# Fitting an antibody to a Helicobacter acetyltransferase

We begin with an antibody Fv resting against an acetyltransferase from Helicobacter. Its heavy-chain loops cover a largely aromatic surface, while its light chain lies along a neighbouring stretch rich in asparagine. Every structure and binding change here is a computed prediction, and none has been measured.

The target, possibly one domain of the enzyme: YKCASYISSKAFVWRNVKIGENCFILEDNTLQPFVEIGNNVTLWSGNHLGHRSIVRDNCFITSHCVISGFCEIGENTFIGVNSCVADNVKIARDNFIALGSVINKNTQENTIYRGNPAEAAKISAKKFCKVGG

The starting design: VH: EVQLQESGPSLVKPSQTLSLTCSVTGDVYFAMIWSWIRKFPGNKLEYMGYILVDGGTAYHPSLKSRISITRDTSKNQYYLQLNSVTTEDTATYYCASFFGAVWGAGTTVTVSS VL: DIVLTQSPATLSVTPGDSVSLSCRASQSISNALHWYQQKSHESPRLLIKYASTRMSGIPSRFSGSGSGTDFTLSINSVETEDFGMYFCQQGAGLLSTFGGGTKLEIK

Folding the sequences together gives this model.
């Protein structure tokens, strides 16, 4: 069967990594030993997939995400830019993880998870740092 | 909830550059990948390309010499630029979330003299 | 390029009929096939993701099946609000593509 995967020559794929059909693994990804990748998985640039973690089918992991060791990422899940997942966490199926999220507990399926976006403080940086004082 | 709205000219002359804006309002936590899609007069859809929040892009191969998708995250706006248009670029242009759950209302652009 | 071929191009039916719309991929895409509805003067509406998962708010008369290269959207007992265009979309490539569409029209 002919569902070839693309793996960038600038990705670091350790031995004993399994990758399914029709995957796109771009540059600067690190897939540690015994990582398993299902079918139709896209990894944009610069992600880290820790030892023995599993990414199930149809997942889209954007850039600069850190998936720690022994994680499972359930099928059909989106993980936004610069998110991180603590070790031994199970991300359930059909999740949407917004950018910059810190996931340190197992998730429920079909759920959106988000971190806090930055907001401007009322005090200026110069006043806070006592510049000109 | 997220809302998308396209804006830009409804008429562009051949050989000019088509420039469209997608404005994103509401809860922008889905503002990580945005797509441009167009529908031709014969009811054919073409996925033109998308942009990630970090600036990565992917473009339809037939368009990559003349398309540019850019963003201004401070304004929550995403832009389509299509150079050297011809009458074959007449279409309704949509911006949409990457997974297709949210679409703008679309803007019809006619390319003619 | 992954080419999606939809058939038939037009399907004329009476409300109450049950219909099936076909989408065939030029190569295997596993289950990465999505279905959209577009009614006149509206934006496309996602009905089914990943071949068979119905989106929230979509009536149960819509169902999807298939994997690999052959996919089907079924509408059990077509209602008057169902007439319009139906498109399949593949999510297997780095860049998505659409099928040519099937027009569902009243007989």
């Amino acid at each position: 069967y002919k569902c070839a995967s693309y793996i960038s020559s600038k990705a670091f794929v350790w031995r004993n990594v399994k990758i399914g059909e029709n995957c796109f693994i771009l540059e600067d990804n690190t897939l540690q030993p015994f990582v398993e990748i299902g079918n139709n998985v896209t990894l944009w640039s610069g992600n880290h997939l820790g030892h023995r973690s599993i990414v199930r089918d149809n997942c889209f992991i954007t850039s600069h995400c850190v998936i720690s060791g022994f994680c499972e990422i359930g099928e059909n899940t989106f993980i936004g830019v610069n998110s991180c997942v603590a070790d031994n966490v199970k991300i359930a199926r059909d999740n949407f993880i917004a950018l910059g999220s810190v996931i340190n507990k197992n998730t429920q399926e079909n759920t959106i998870y988000r971190g806090n976006p930055a907001e401007a403080a009322k005090i200026s940086a110069k006043k806070f740092c006592k510049v000109g004082g | 909830e997220v809302q998308l709205q396209e804006s830009g000219p409804s008429l562009v002359k051949p050989s000019q550059t088509l420039s469209l804006t997608c404005s994103v309002t509401g809860d922008v936590y889905f503002a990580m990948i945005w797509s441009w899609i167009r529908k031709f007069p014969g009811n054919k859809l073409e996925y033109m390309g998308y942009i990630l929040v970090d600036g990565g892009t992917a473009y339809h191969p037939s368009l990559k010499s003349r398309i540019s998708i850019t963003r201004d995250t401070s304004k929550n706006q995403y832009y389509l630029q299509l150079n050297s248009v011809t009458t074959e670029d007449t279409a309704t242009y949509y911006c949409a979330s990457f997974f297709g759950a949210v679409w703008g209302a679309g803007t019809t652009v006619t390319v003619s003299s | 390029d992954i080419v999606l071929t939809q058939s038939p191009a037009t399907l004329s039916v009476t409300p109450g009929d049950s219909v099936s719309l076909s989408c065939r991929a030029s190569q295997s895409i596993s289950n990465a096939l999505h279905w959209y509805q577009q009614k006149s003067h509206e934006s496309p509406r996602l009905l089914i993701k990943y071949a068979s998962t119905r989106m929230s708010g979509i009536p149960s008369r819509f169902s999807g099946s298939g994997s690999g290269t052959d996919f089907t959207l079924s509408i059990n007992s077509v209602e008057t609000e169902d007439f319009g265009m139906y498109f399949c979309q593949q999510g297997a490539g780095l860049l998505s593509t659409f099928g040519g569409g099937t027009k569902l029209e009243i007989k």

We number each chain sequentially, without an antibody numbering scheme. At the centre, heavy Ile33, Tyr50, Leu52, Phe98 and Phe99 together cover target Trp44, Phe60 and Phe78. On one side, heavy Asp27 forms a salt bridge with target Arg114. On the other, light Leu94 meets target Phe24 and Trp44. We compare each variant with the incumbent, the best design so far.

## 1. Light I29R and Y50F

With light I29R in CDR-L1 and Y50F in CDR-L2, predicted binding is essentially unchanged. The arginine grazes target Asn22, much as the isoleucine grazes target Asn40. Phenylalanine keeps the tyrosine's packing against target Asn58 and Asn76, suggesting that the hydroxyl adds little. We keep the starting design.

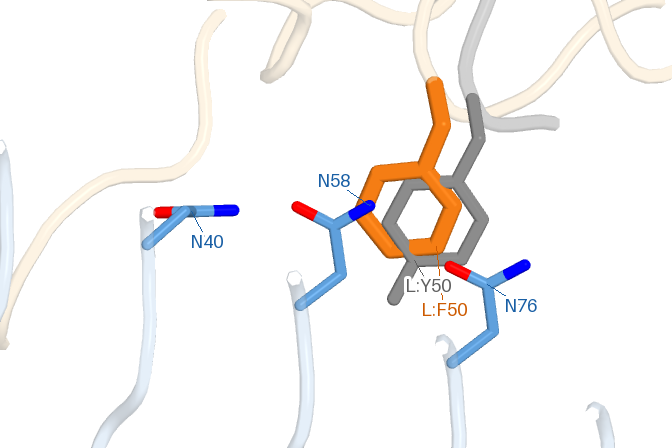
Light Y50F beside target Asn58 and Asn76, with the old side chain gray, the new one orange and the target blue. Throughout, dashed lines are the polar contacts of just the one model drawn; a bond that most other predictions lack is treated as absent in the text.

## 2. Heavy Y29E and Y50F

Heavy Y29E in CDR-H1 and Y50F in CDR-H2 give a variant that is predicted to bind better. Where heavy Tyr29 leans on target Ala98 and Arg114, glutamate forms a salt bridge with that arginine and touches target Pro117. Heavy position 50 keeps a ring against target Trp44. Charge pairing is a plausible explanation, though we cannot separate the substitutions. Both carry forward.

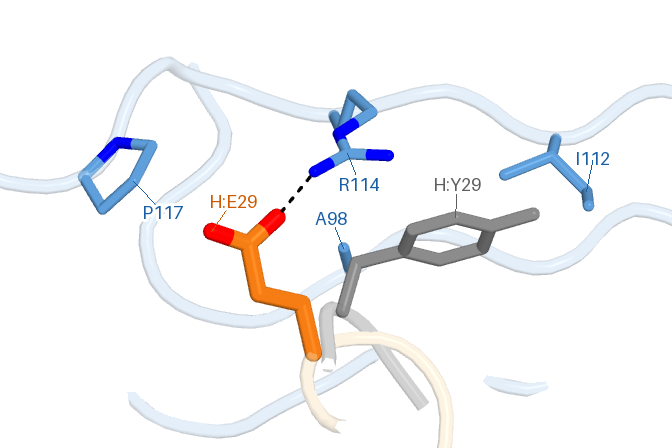
Heavy Y29E with target Ala98, Arg114 and Pro117.

## 3. Heavy G56I and light S28F

Add heavy G56I in CDR-H2 and light S28F in CDR-L1, and the antibody is predicted to bind worse. Isoleucine builds on glycine's faint contact with target Trp44, and phenylalanine extends serine's reach from target Tyr1 to Lys2 and Glu21 as well. These added contacts do not explain the decline, and neither substitution stays.

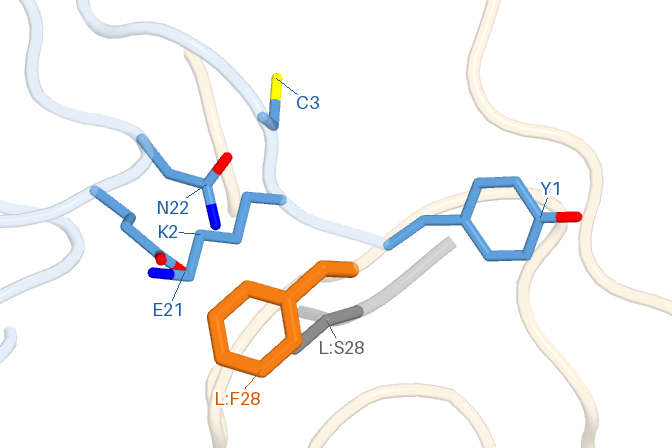
Light S28F with target Tyr1, Lys2 and Glu21.

## 4. Light I29Y and L94D

The variant pairing light I29Y with L94D, in CDR-L3, is predicted to bind far worse. It has no reliable bound structure, so we reason from the incumbent, which stays. Light Ile29 only brushes target Asn22 and Asn40, but light Leu94 lies against target Phe24 and Trp44. Burying a carboxylate beside those rings is probably costly, although the bulky tyrosine may contribute.

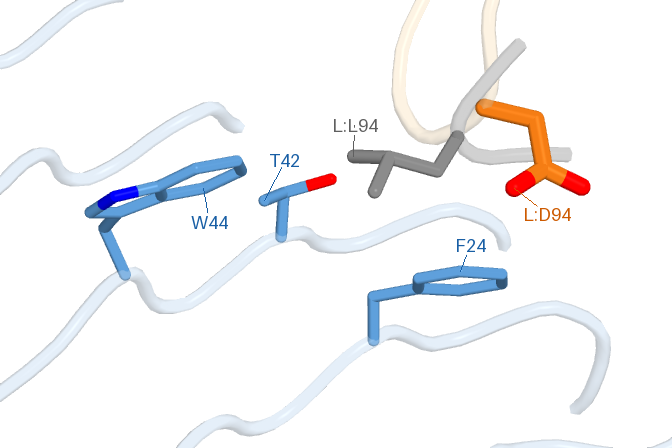
Light L94D with target Phe24, Thr42 and Trp44.

## 5. Heavy F30Y, light A32L and K49Y

Next come heavy F30Y in CDR-H1, light A32L in CDR-L1 and light K49Y in the framework, and the result is predicted to bind worse. Heavy Tyr30 gains a hydrogen bond to target Arg114 but gives up phenylalanine's packing on target Phe96. Light Leu32 sits more fully on target Asn40, while light position 49 loses its faint contact with target Asp94. The lost nonpolar packing may outweigh the gains. We drop all three.

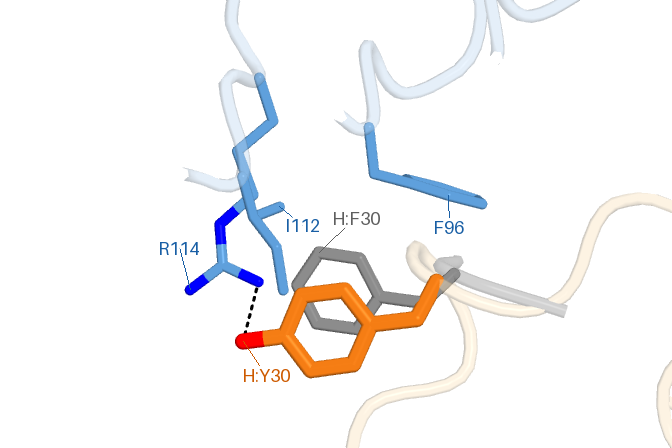
Heavy F30Y with target Phe96, Ile112 and Arg114.

## 6. Light A32H and L94T

With light A32H and L94T, the design is predicted to bind far worse, and we set it aside. Its placement is uncertain. Histidine may crowd target Asn40, which alanine only skims, and threonine brings a hydroxyl to leucine's place beside target Phe24 and Trp44. Together with the aspartate variant, this suggests that light position 94 prefers a nonpolar side chain.

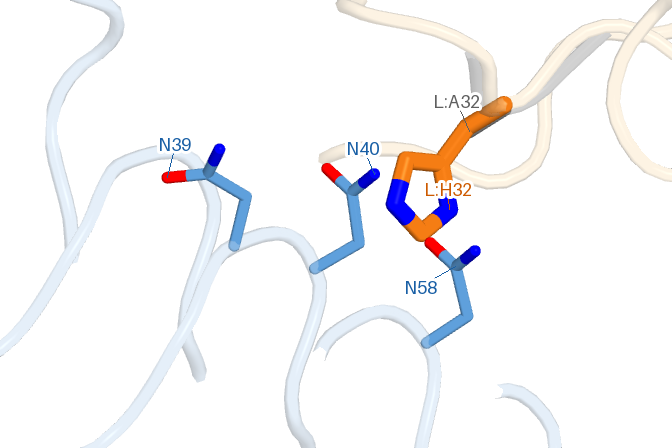
Light A32H, laid onto the earlier design's pose, with target Asn39, Asn40 and Asn58.

## 7. Heavy F30L and G100Q

Heavy F30L, joined by G100Q in CDR-H3, yields a design predicted to bind better. Leucine gives up phenylalanine's contact with target Arg114 but holds both target Phe96 and Ile112, which tyrosine fails to do. Glutamine, like the glycine it replaces, makes no lasting contact, yet neighbouring heavy Phe99 gains packing on target Phe60 and Phe96. A closer hydrophobic fit or a less flexible loop could be responsible. This becomes the incumbent.

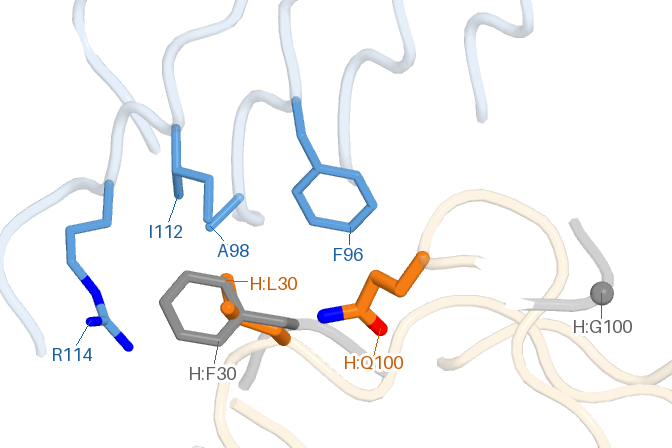
Heavy F30L and G100Q with target Phe96, Ile112 and Arg114.

## 8. Heavy V53I and light I29R

Combining heavy V53I in CDR-H2 with light I29R, we get a variant predicted to bind far worse. Heavy Ile53 presses more fully on target Val81, while heavy Phe99 loses target Phe96. Light Arg29 hydrogen-bonds to target Asn22, replacing a backbone bond to target Asn40. The same arginine is tolerated in variant 1, where that backbone bond is not there to lose, so either its loss or the extra bulk at heavy position 53 may matter. The incumbent stands.

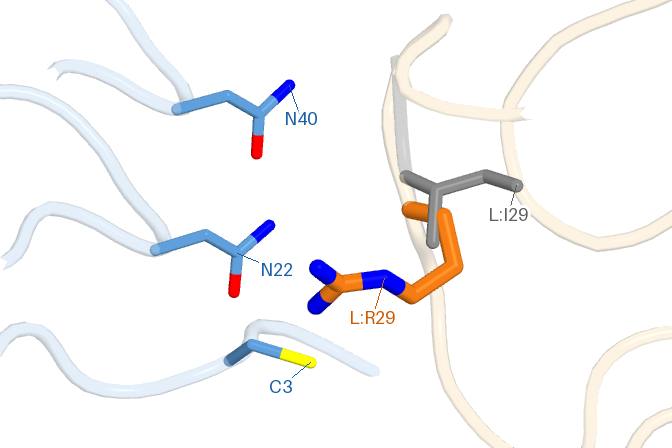
Light I29R with target Cys3, Asn22 and Asn40.

## 9. Light G93W and L94V

When CDR-L3 takes light G93W and L94V, the antibody is predicted to bind better. Tryptophan spreads over target Asn22 and Phe24, where glycine offers no stable contact. Valine lets go of target Trp44 but keeps Phe24. It is about the size of threonine, which supports the idea that polarity matters here, though the accompanying substitutions differ. We keep both.

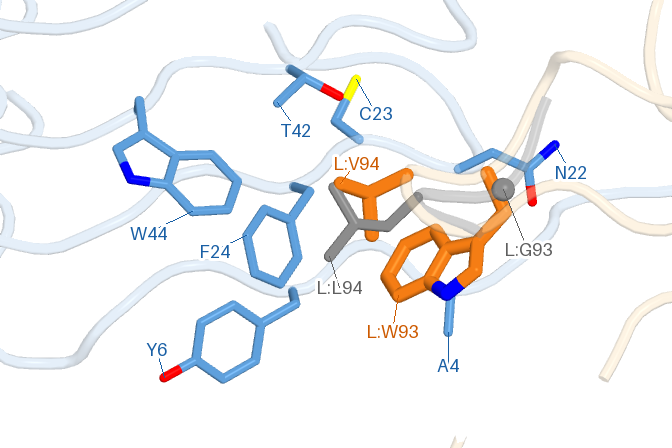
Light G93W and L94V with target Asn22, Phe24 and Trp44.

## 10. Heavy E29Q and L52K, light A92D

A variant carrying heavy E29Q, heavy L52K in CDR-H2 and light A92D in CDR-L3 is predicted to bind far worse. No dependable structure emerges, but the old contacts suggest reasons. Glutamine removes the charge paired with target Arg114, lysine puts a charge where leucine covers target Trp44 and Phe60, and aspartate may not fit alanine's place against target Asn40. None carries forward.

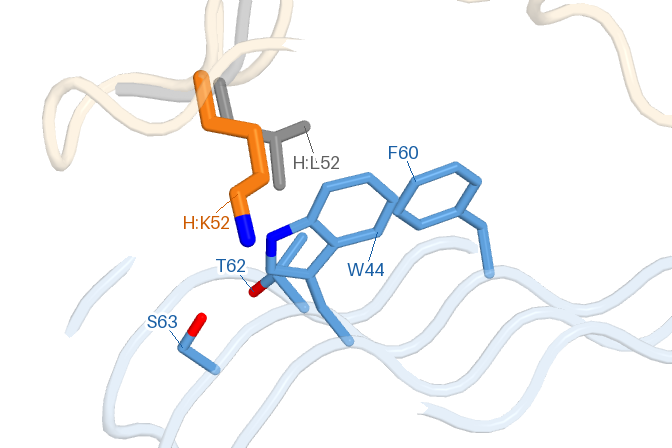
Heavy L52K, laid onto the earlier design's pose, with target Trp44 and Phe60.

## 11. Heavy L52Y and light Y50Q

Now take heavy L52Y with light Y50Q: this design is predicted to bind far worse, and its contacts cannot be assigned. Tyrosine may be too large for leucine's space beside target Trp44 and Phe60. Glutamine, meanwhile, removes the ring lying against target Asn58 and Asn76. Either could be costly, and we retain the incumbent.

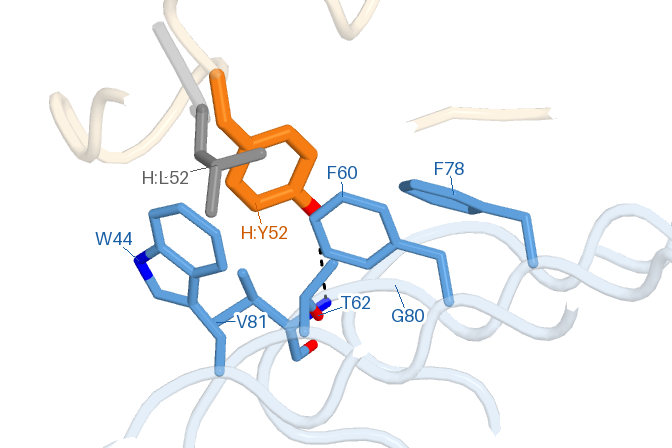
Heavy L52Y with target Trp44, Phe60 and Thr62.

## 12. Heavy F50N and light Y50K

Heavy F50N and light Y50K produce a variant predicted to bind far worse. It has no trustworthy placement and is discarded. Asparagine replaces the ring covering target Trp44 and Phe60, and lysine replaces the one on target Asn58 and Asn76. Since both positions tolerate tyrosine and phenylalanine, a ring probably matters in at least one of them.

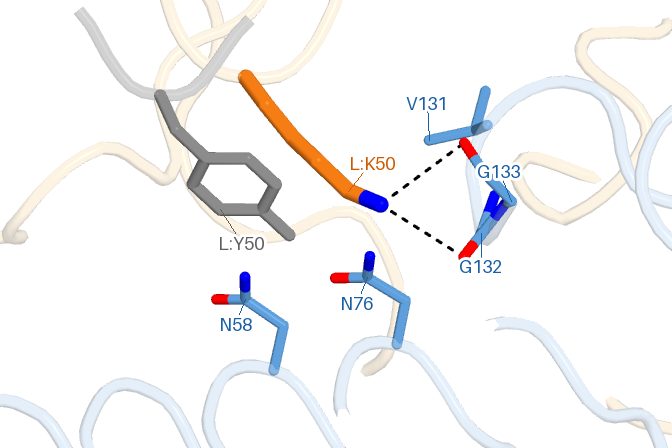
Light Y50K with target Asn58 and Asn76.

## 13. Heavy F99E and light S30I

Heavy F99E in CDR-H3 and light S30I in CDR-L1 leave predicted binding about level. Glutamate abandons phenylalanine's packing on target Phe60, Phe78 and Phe96. Isoleucine settles on target Asn39, whereas serine only grazes target Asn40 and Asp57. That may compensate, but the contacts do not really explain why so much aromatic packing can go. The incumbent stays.

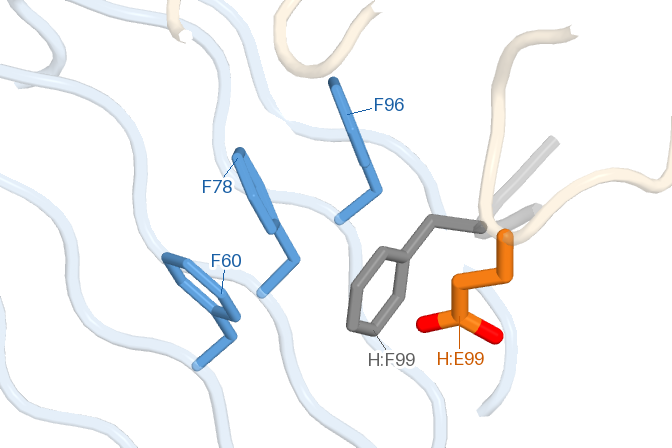
Heavy F99E with target Phe60, Phe78 and Phe96.

## 14. Heavy V53Y and light S30P

With heavy V53Y and light S30P, the antibody is predicted to bind far worse. Heavy position 53 moves from target Val81 to Leu99. Proline rests on target Glu21 and Asn39, but CDR-L1 loses the hydrogen bonds from light Gln27 to target Asn22 and from light Ile29 to target Asn40. As in variant 8, added bulk and a disturbed light loop are both suspects. We keep neither substitution.

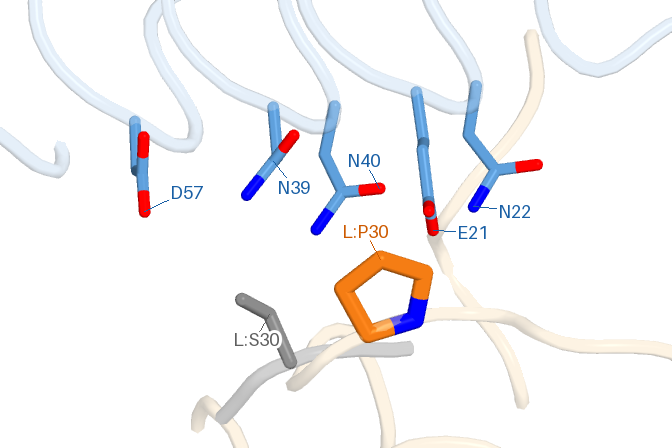
Light S30P with target Glu21, Asn22, Asn39 and Asn40.

## 15. Heavy A31I, M32D and A101K

Heavy A31I and M32D in CDR-H1, with A101K in CDR-H3, make a variant that is predicted to bind better. Methionine's packing on target Phe78, Phe96 and Leu99 shrinks to a glancing contact between aspartate and Phe96. Isoleucine, unlike alanine, reaches target Leu99, and light Ser30 gains a hydrogen bond to target Asn39. Heavy position 101 has no persistent contact before or after. With heavy Leu52 and Phe99 also leaving target Phe60, the contacts explain the gain only partly. All three are kept.

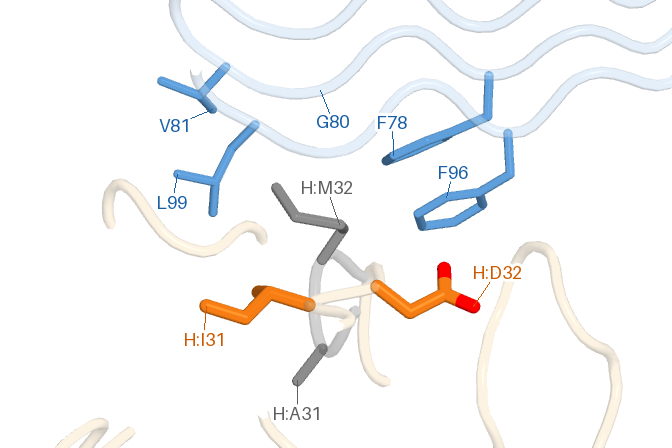
Heavy A31I and M32D with target Phe78, Phe96 and Leu99.

## The resulting design and what the target wants

Variant 15 is the best overall: VH: EVQLQESGPSLVKPSQTLSLTCSVTGDVELIDIWSWIRKFPGNKLEYMGFILVDGGTAYHPSLKSRISITRDTSKNQYYLQLNSVTTEDTATYYCASFFQKVWGAGTTVTVSS VL: DIVLTQSPATLSVTPGDSVSLSCRASQSISNALHWYQQKSHESPRLLIKYASTRMSGIPSRFSGSGSGTDFTLSINSVETEDFGMYFCQQGAWVLSTFGGGTKLEIK

It carries heavy Y29E, F30L, A31I, M32D, Y50F, G100Q and A101K, plus light G93W and L94V. It is predicted to bind far better than the start, with a confidently modelled interface.

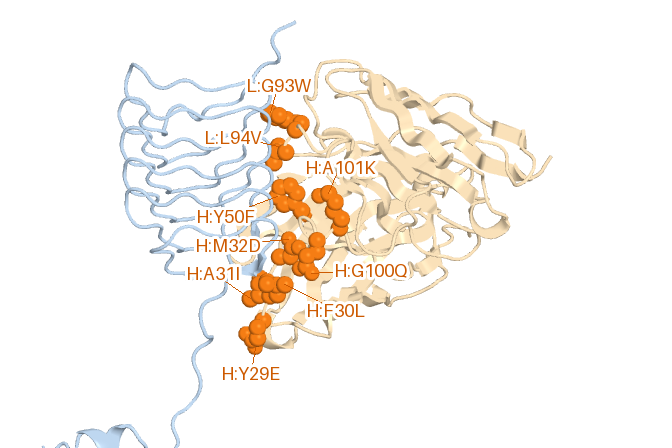
The final complex, with the target pale blue, the binder pale orange and side chains that differ from the start as orange spheres.

So what do the predictions favor? Because substitutions always arrive together, our answers are inferences. At the centre, they favor nonpolar cover for target Trp44, Phe60 and Phe78, supplied by heavy Ile33 and Phe98, a ring at heavy position 50 and leucine at heavy 52. In CDR-H1, they favor acids at heavy 27 and 29 near target Arg114, and aliphatic side chains at heavy 30 and 31 against target Phe96, Ile112 and Leu99.

On the light chain, they favor a ring at position 50, tryptophan at 93 with a nonpolar neighbour at 94 over target Phe24, and a CDR-L1 that keeps its hydrogen bonds to the target's asparagines. They disfavor polar side chains at light 94 or either position 50, charge or a large ring at heavy 52, and extra bulk at heavy 53. Added contact alone is a poor guide to predicted binding, so match each side chain's size and chemistry to the surface it faces.